Editing a minibinder against a bacterial CBS domain-containing protein

Target, a bacterial CBS domain-containing protein: MEAREIMNRDVITVAPEMTVEEATNVLLRYRIHGAPVVGADGQLIGMVSFVDLAKRTGDTVGQVMVSDPVCADEDTPVEELAAMMLEEVVRRVPITSGGRVVGIVSASDIVQLFLNLHEQPRQAPEPASAGRRESARRRER

Starting binder: SFFSEFDAESILRFLYLIMRLIKEMFREGFGNDPDDLSPEELKKALKKVEKLYEKYQKKYKQQ

Folding the sequences together gives this model.
């Protein structure tokens, strides 16, 4: 089982030229704690969190972001994603194809996937629980 | 089954990794996101993974 099979393809991203305030508002709007930073062509160039933005060590996302982000390609085995989350102490990993962001996987996604596999073929619940929807709290995921 | 192509050691390592991940998700800074599984869901998931770990540990010791 690989990242492309479980990843959320509706990824909320920010641009390096965004101001810290603009990026903070994006994170608040979508109720997420961090987002991949992408260039104009969709290339992953960093990761930014509320902690990074709150430090105010610069005026733009590009100045405050983590520029060597933890990420994985779409062929990465799920167990390797879980190991990366533990080792790097991150709860979300951007998924790339040719350096461009194509998805994101969270720790909750991995746990929910495993619960669903355990319950197959008994008509297991949907990933992230039954009734999950693309609400304001989503996306990136 | 999902594990049919893996040896016993690899299956046990993966189950242990999932148990560790769930335990980290109980930490305040890790599991407090509204999009995360609830504490009750995490406890249920942990029990299921621990049960599977014991099952595979027994199965492979008997071989």
């Amino acid at each position: 089982m690989e990242a492309r099979e479980i990843m959320n393809r509706d990824v909320i991203t920010v641009a390096p030229e965004m101001t810290v305030e603009e990026a903070t508002n994006v994170l608040l709007r979508y109720r997420i704690h961090g987002a991949p930073v992408v260039g104009a062509d969709g290339q992953l160039i960093g990761m930014v969190s509320f902690v990074d933005l709150a430090k105010r060590t610069g005026d733009t996302v590009g100045q405050v972001m983590v520029s060597d982000p933890v990420c994985a390609d779409e062929d990465t085995p799920v167990e390797e994603l879980a190991a990366m989350m533990l080792e790097e102490v991150v709860r979300r990993v951007p998924i790339t194809s040719g350096g461009r962001v194509v998805g994101i996987v969270s720790a909750s996604d991995i746990v929910q996937l495993f619960l669903n596999l355990h319950e197959q073929p008994r008509q297991a619940p949907e990933p992230a629980s039954a009734g999950r929807r693309e609400s304001a709290r989503r996306r990136e995921r | 089954s999902f594990f049919s192509e893996f040896d016993a050691e690899s299956i046990l390592r993966f189950l242990y990794l999932i148990m560790r991940l769930i335990k980290e998700m109980f930490r305040e800074g890790f599991g407090n996101d509204p999009d995360d599984l609830s504490p009750e869901e995490l406890k249920k998931a942990l029990k299921k993974v621990e049960k599977l770990y014991e099952k595979y540990q027994k199965k492979y010791k008997q071989q």

Every structure and every effect on binding described here comes from computational prediction, not from laboratory measurement.

Problem: Where does the I22D+F30L+L37W variant stand relative to the starting binder?

Solution: Far behind in predicted binding, so the start remains the working design. Originally, binder Ile22 in the first helix and Leu37 in the following loop rest on target Val111, while binder Phe30 lies against target Val90, Arg91 and Ala107. The variant cannot be placed reliably. Charge in a hydrophobic contact may be responsible, but no edit is isolated.

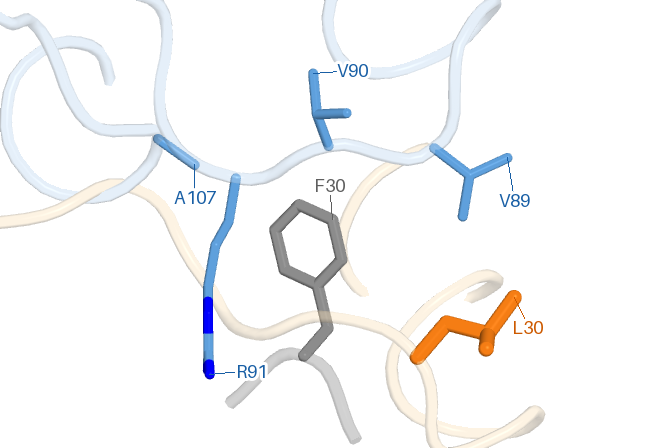
F30L overlaid on the earlier pose, with the old side chain gray, the new orange, and target Val89, Val90, Arg91 and Ala107 blue. Only one of the repeated predictions is pictured each time, with dashes for its possible hydrogen bonds; the text follows the consensus of the predictions, so the two can differ.

Problem: Is N32R+V49A likely to hurt the interaction?

Solution: No, it is predicted to help, and both edits are kept. Binder loop residue Asn32 has no steady partner, whereas arginine grazes target Arg31. In the binder's second helix, Ala49 retains valine's contact with target Phe114. The pose shifts and binder Lys48 also reaches that ring, perhaps because alanine leaves more room.

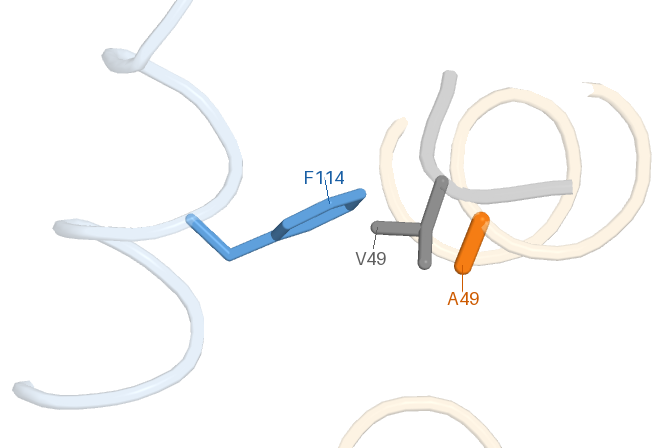
V49A beside target Phe114.

Problem: Does L17Y+L21W improve binding?

Solution: No, predicted binding is far worse, and neither edit stays. In the binder's first helix, Tyr17 adds target Ala82 and Leu86 to leucine's contact with Ala83. Binder Trp21 keeps target Leu86 but trades Ala82, Met85 and Ile110 for Ala107, Ser108 and Val111. The rings may be too bulky to settle between these target helices.

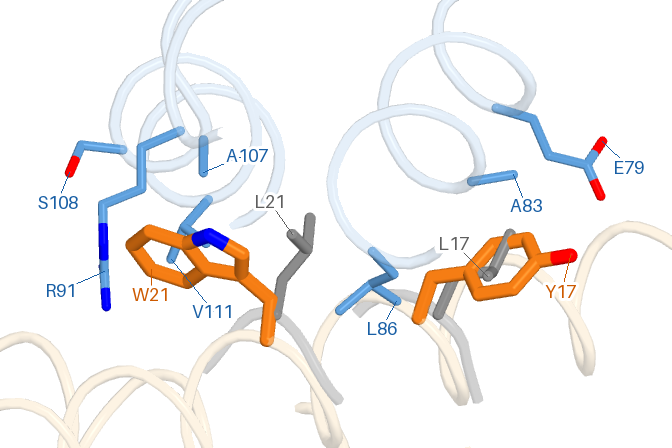
L17Y+L21W with target Ala83, Leu86, Ala107 and Val111.

Problem: What does E5Y+P34R+K48L do to target engagement?

Solution: Stronger engagement is predicted, and all three join the working design. Replacing a barely engaged loop proline, binder Arg34 makes a backbone-to-backbone hydrogen bond with target Arg31 and rests against it despite their like charges. Binder Leu48 gives up lysine's hydrogen bonds but still lies against target Phe114 and His118, rings that suit a nonpolar neighbor. Binder position 5 has no lasting contact either way.

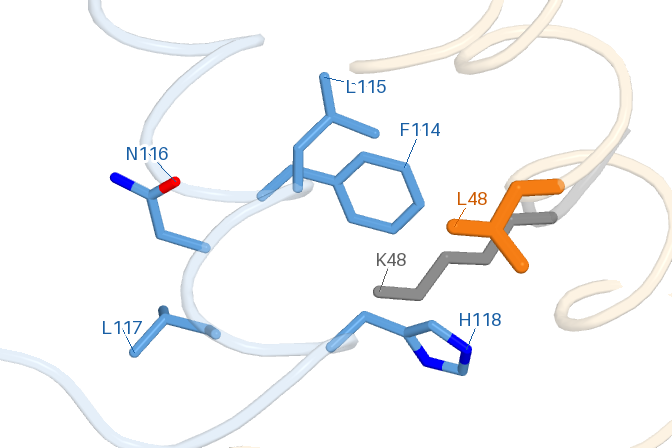
K48L near target Phe114, Leu115 and His118.

Problem: What is the impact of E28Q on binding strength?

Solution: Computed binding is about the same, so Glu28 stays. At the end of the binder's first helix, glutamate only brushes target Arg91, while glutamine hydrogen bonds to it. Binder Glu24 loses its backbone bond to that arginine, however, and the various gains and losses may cancel.

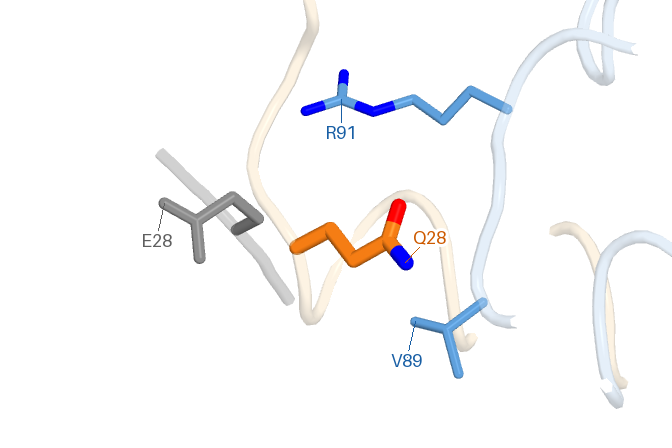
E28Q with target Val89 and Arg91.

Problem: Would R13K+L15F+L52Y disrupt binding?

Solution: Yes, modelled binding weakens, and the edits are dropped. Binder Lys13 loses arginine's faint contacts around target Glu79. Binder Phe15 and Tyr52 meet target Phe114 as the leucines do, and the tyrosine adds a hydrogen bond to target His118. These contacts do not readily explain the decline.

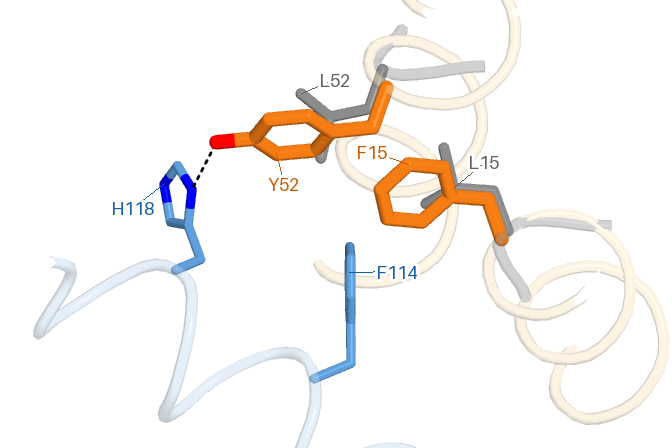
L15F+L52Y against target Phe114 and His118.

Problem: Where does D33E stand relative to the working design?

Solution: Behind it in the prediction, so Asp33 remains. In the binder's loop, either acid forms a salt bridge with target Arg92 and bonds to the backbone of target His33. Glutamate loses aspartate's additional hydrogen bond to that histidine, suggesting that length matters here as well as charge.

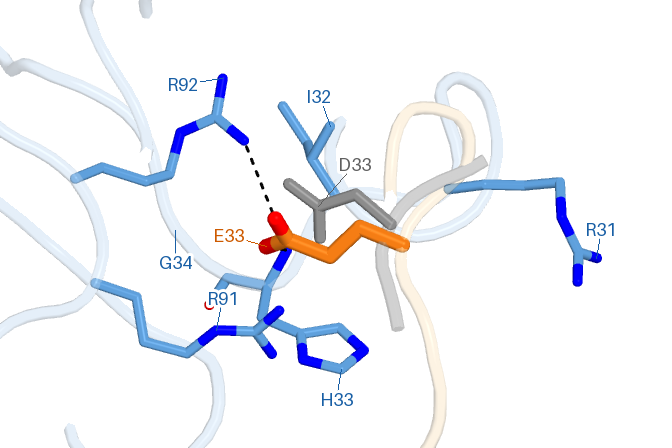
D33E among target Ile32, His33 and Arg92.

Problem: Is G31S+L37Y+A45S likely to harm the interaction?

Solution: Yes, the predicted harm is large, and nothing is kept. Binder Ser31 gains a backbone hydrogen bond to target Arg91, and binder Tyr37 keeps leucine's neighbors while bonding to target Gln112. In the binder's second helix, though, Ala45 sits against target Leu115, which serine scarcely reaches. The new polar bonds may not repay that lost packing.

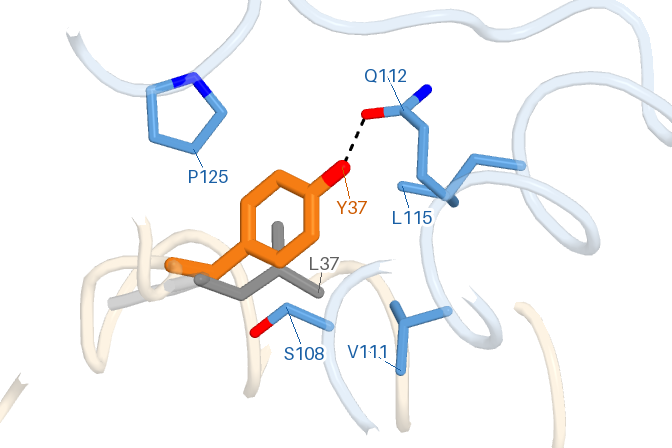
L37Y with target Ser108, Val111, Gln112 and Leu115.

Problem: Does L48F improve binding?

Solution: No, it makes predicted binding worse, and Leu48 stays. Both side chains contact target Phe114 and His118, but binder Leu17 now leaves target Ala82. The larger ring may nudge the binder's helices out of their fit.

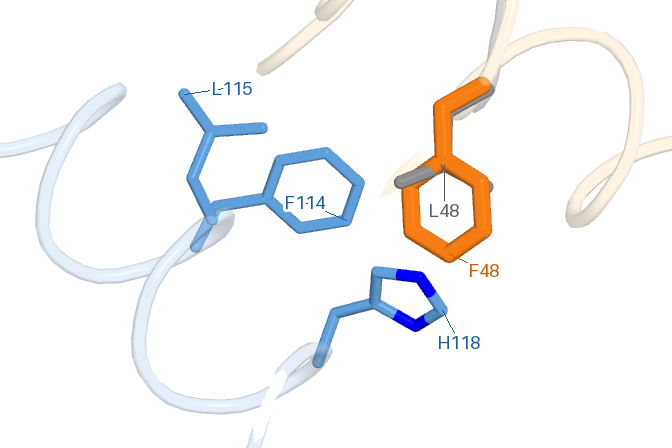
L48F beside target Phe114, Leu115 and His118.

Problem: What is the consequence of I22R+E24A for target engagement?

Solution: Much weaker engagement is expected, so both are discarded. Binder Ile22 covers target Val111 and binder Glu24 makes a backbone hydrogen bond to target Arg91, but neither replacement finds a stable partner. The pose moves, and binder Leu15 leaves target Phe114. Both charged replacements at binder position 22 accompany large losses, suggesting it needs a hydrophobic residue, although neither is tested alone.

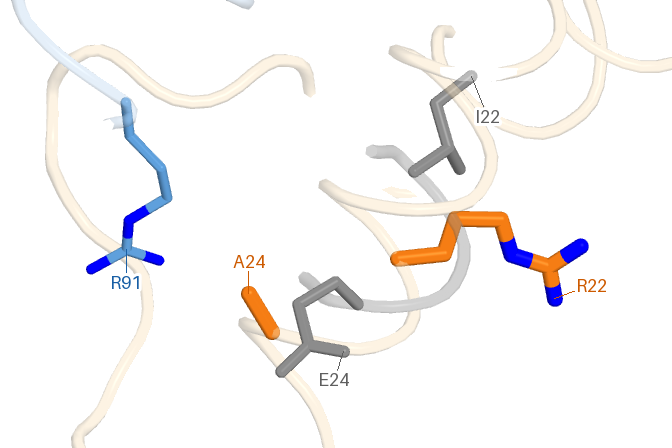
I22R+E24A near target Arg91, with the old binder overlaid on the new pose.

Problem: How does F14K+D36N affect binding strength?

Solution: Predicted strength decreases, and the working design stands. Binder Phe14 lies against target Phe114, while lysine goes to target Glu79 in a shifted pose. In the binder's loop, Asn36 loosens aspartate's contact with target Ser108. New salt bridges form elsewhere but apparently do not compensate.

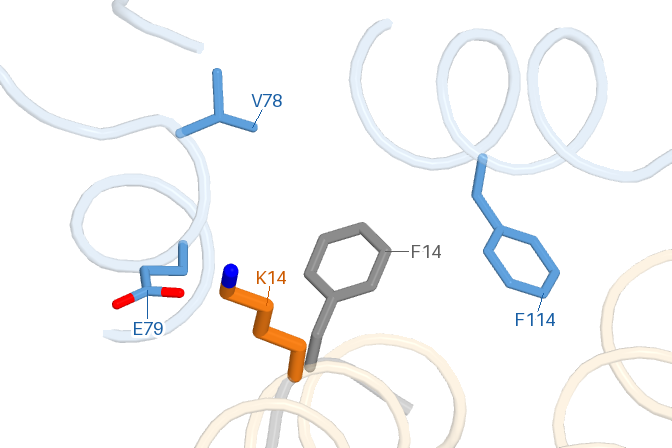
F14K with target Val78, Glu79 and Phe114.

Problem: Would I18M+A45S disrupt binding?

Solution: Yes, severely in the prediction, so neither is adopted. Binder Met18 adds target Val111 to isoleucine's partners, Ile110 and Phe114, yet binder Phe14 loses its hold on that ring. Binder Ser45 again loosens the contact with target Leu115. Its presence in two large losses makes serine suspect, without proving it responsible.

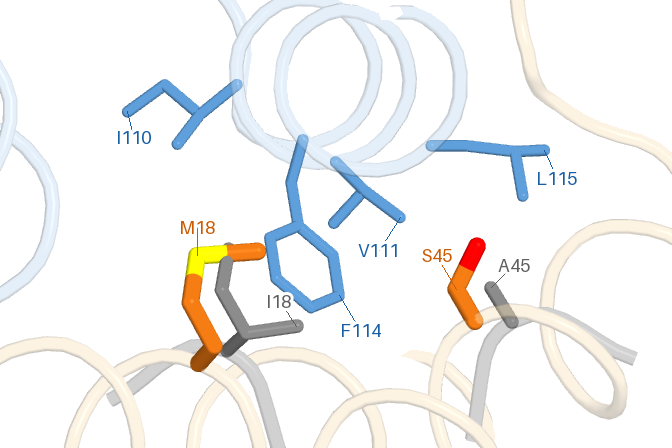
I18M+A45S with target Ile110, Val111, Phe114 and Leu115.

Problem: Where does F2A+I18V+E24M stand against the working design?

Solution: Ahead in predicted binding, and all three are carried forward. In the binder's first helix, Met24 exchanges a backbone hydrogen bond to target Arg91 for contact with target Leu86, a plausible match for its flexible, nonpolar chain. Binder Val18 keeps target Phe114 but releases Ile110, and binder Ala2 still touches target Leu117. The credit cannot be divided.

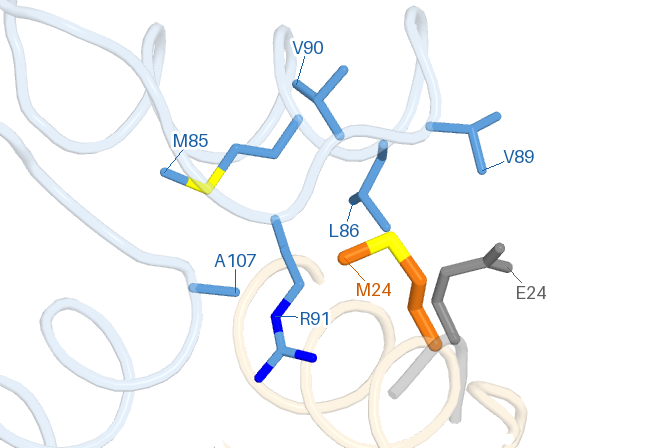
E24M near target Leu86, Val89 and Arg91.

Problem: Is F6K+L21I+L52N likely to hurt the interaction?

Solution: No, it is predicted to stay about the same, and the working design is unchanged. Binder Ile21 keeps target Ala82, Met85 and Leu86, swapping Ile110 for Ala107, so a similarly sized hydrophobic residue seems tolerated. Binder Lys6 loses only a glancing contact with target Glu79. Binder Asn52 leaves target Phe114 and merely skims His118, with no evident net cost.

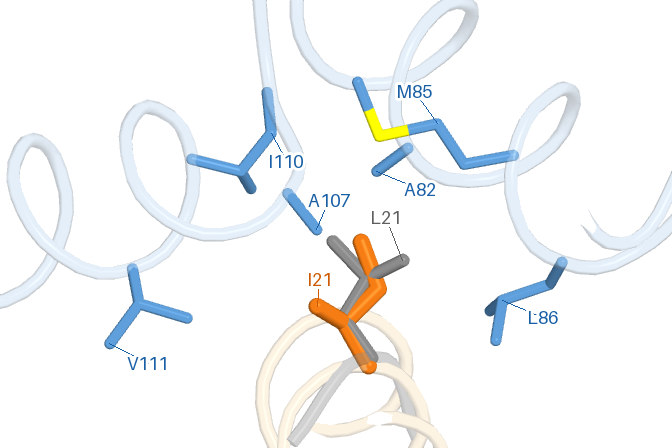
L21I among target Ala82, Met85, Leu86, Ala107 and Ile110.

Problem: Does D35G improve binding?

Solution: Yes, according to the prediction, and it is kept. Binder Asp35 only grazes target Ser108 and Gly131 to Arg133, and glycine has no steady contact. The benefit is probably indirect: a more flexible loop may permit the new salt bridge from binder Asp33 to target Arg91, and the new contact of binder Leu42 with target Val111.

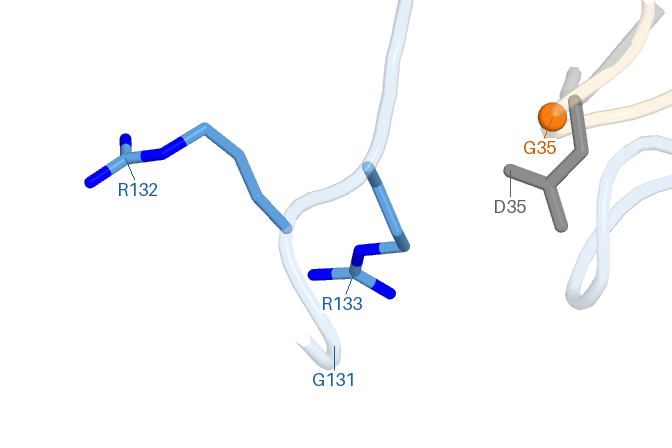
D35G with target Gly131, Arg132 and Arg133.

Problem: What does R13K+F14H+R32Y do to target engagement?

Solution: Far weaker engagement is predicted, and the edits are set aside. Binder His14 abandons target Phe114 to hydrogen bond with Glu79. Binder Lys13 loses a faint contact with that glutamate, and binder Tyr32 remains as peripheral as arginine. As with F14K, losing the aromatic pairing is a plausible cause.

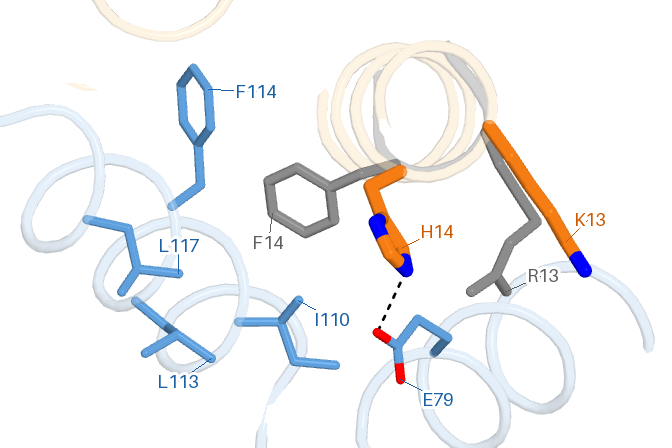
R13K+F14H near target Glu79, Ile110 and Phe114.

The best design overall carries F2A+E5Y+I18V+E24M+N32R+P34R+D35G+K48L+V49A. It is predicted to bind far better than the start, with a confidently modelled interface.

Final binder: SAFSYFDAESILRFLYLVMRLIKMMFREGFGRDRGDLSPEELKKALKLAEKLYEKYQKKYKQQ

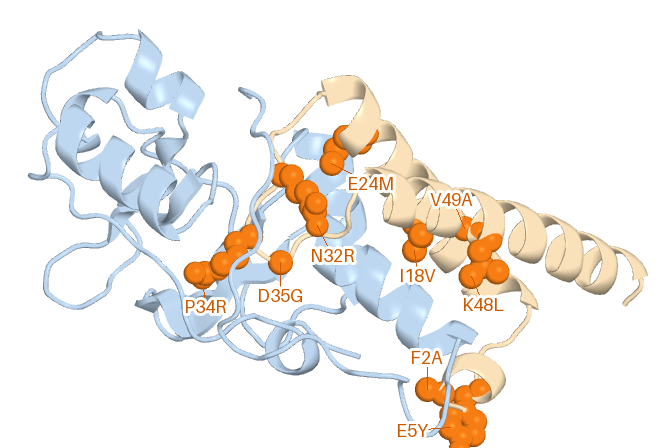
The final complex, with the target pale blue, the binder pale orange and side chains that differ from the start as orange spheres.

What, then, does this target want? The predictions favor a closely fitted hydrophobic face against its helices. Binder Phe14, Leu15, Val18, Leu48, Ala49 and the apparently more tolerant Leu52 surround target Phe114. Binder Leu17, Leu21 and Met24 cover the patch around target Ala82 and Leu86, while binder Ile22, Leu37 and Ala45 cover target Val111 and Leu115.

In the binder's loop, the predictions favor a short acid at 33 for target His33, Arg91 and Arg92, glycine at 35, and possibly a backbone bond from 34 to target Arg31. Single edits argue against lengthening binder Asp33 or putting phenylalanine at 48. Combined edits suggest, less firmly, avoiding charge at binder position 22, polar residues at 14 and 45, and large rings at 17, 21 and 37.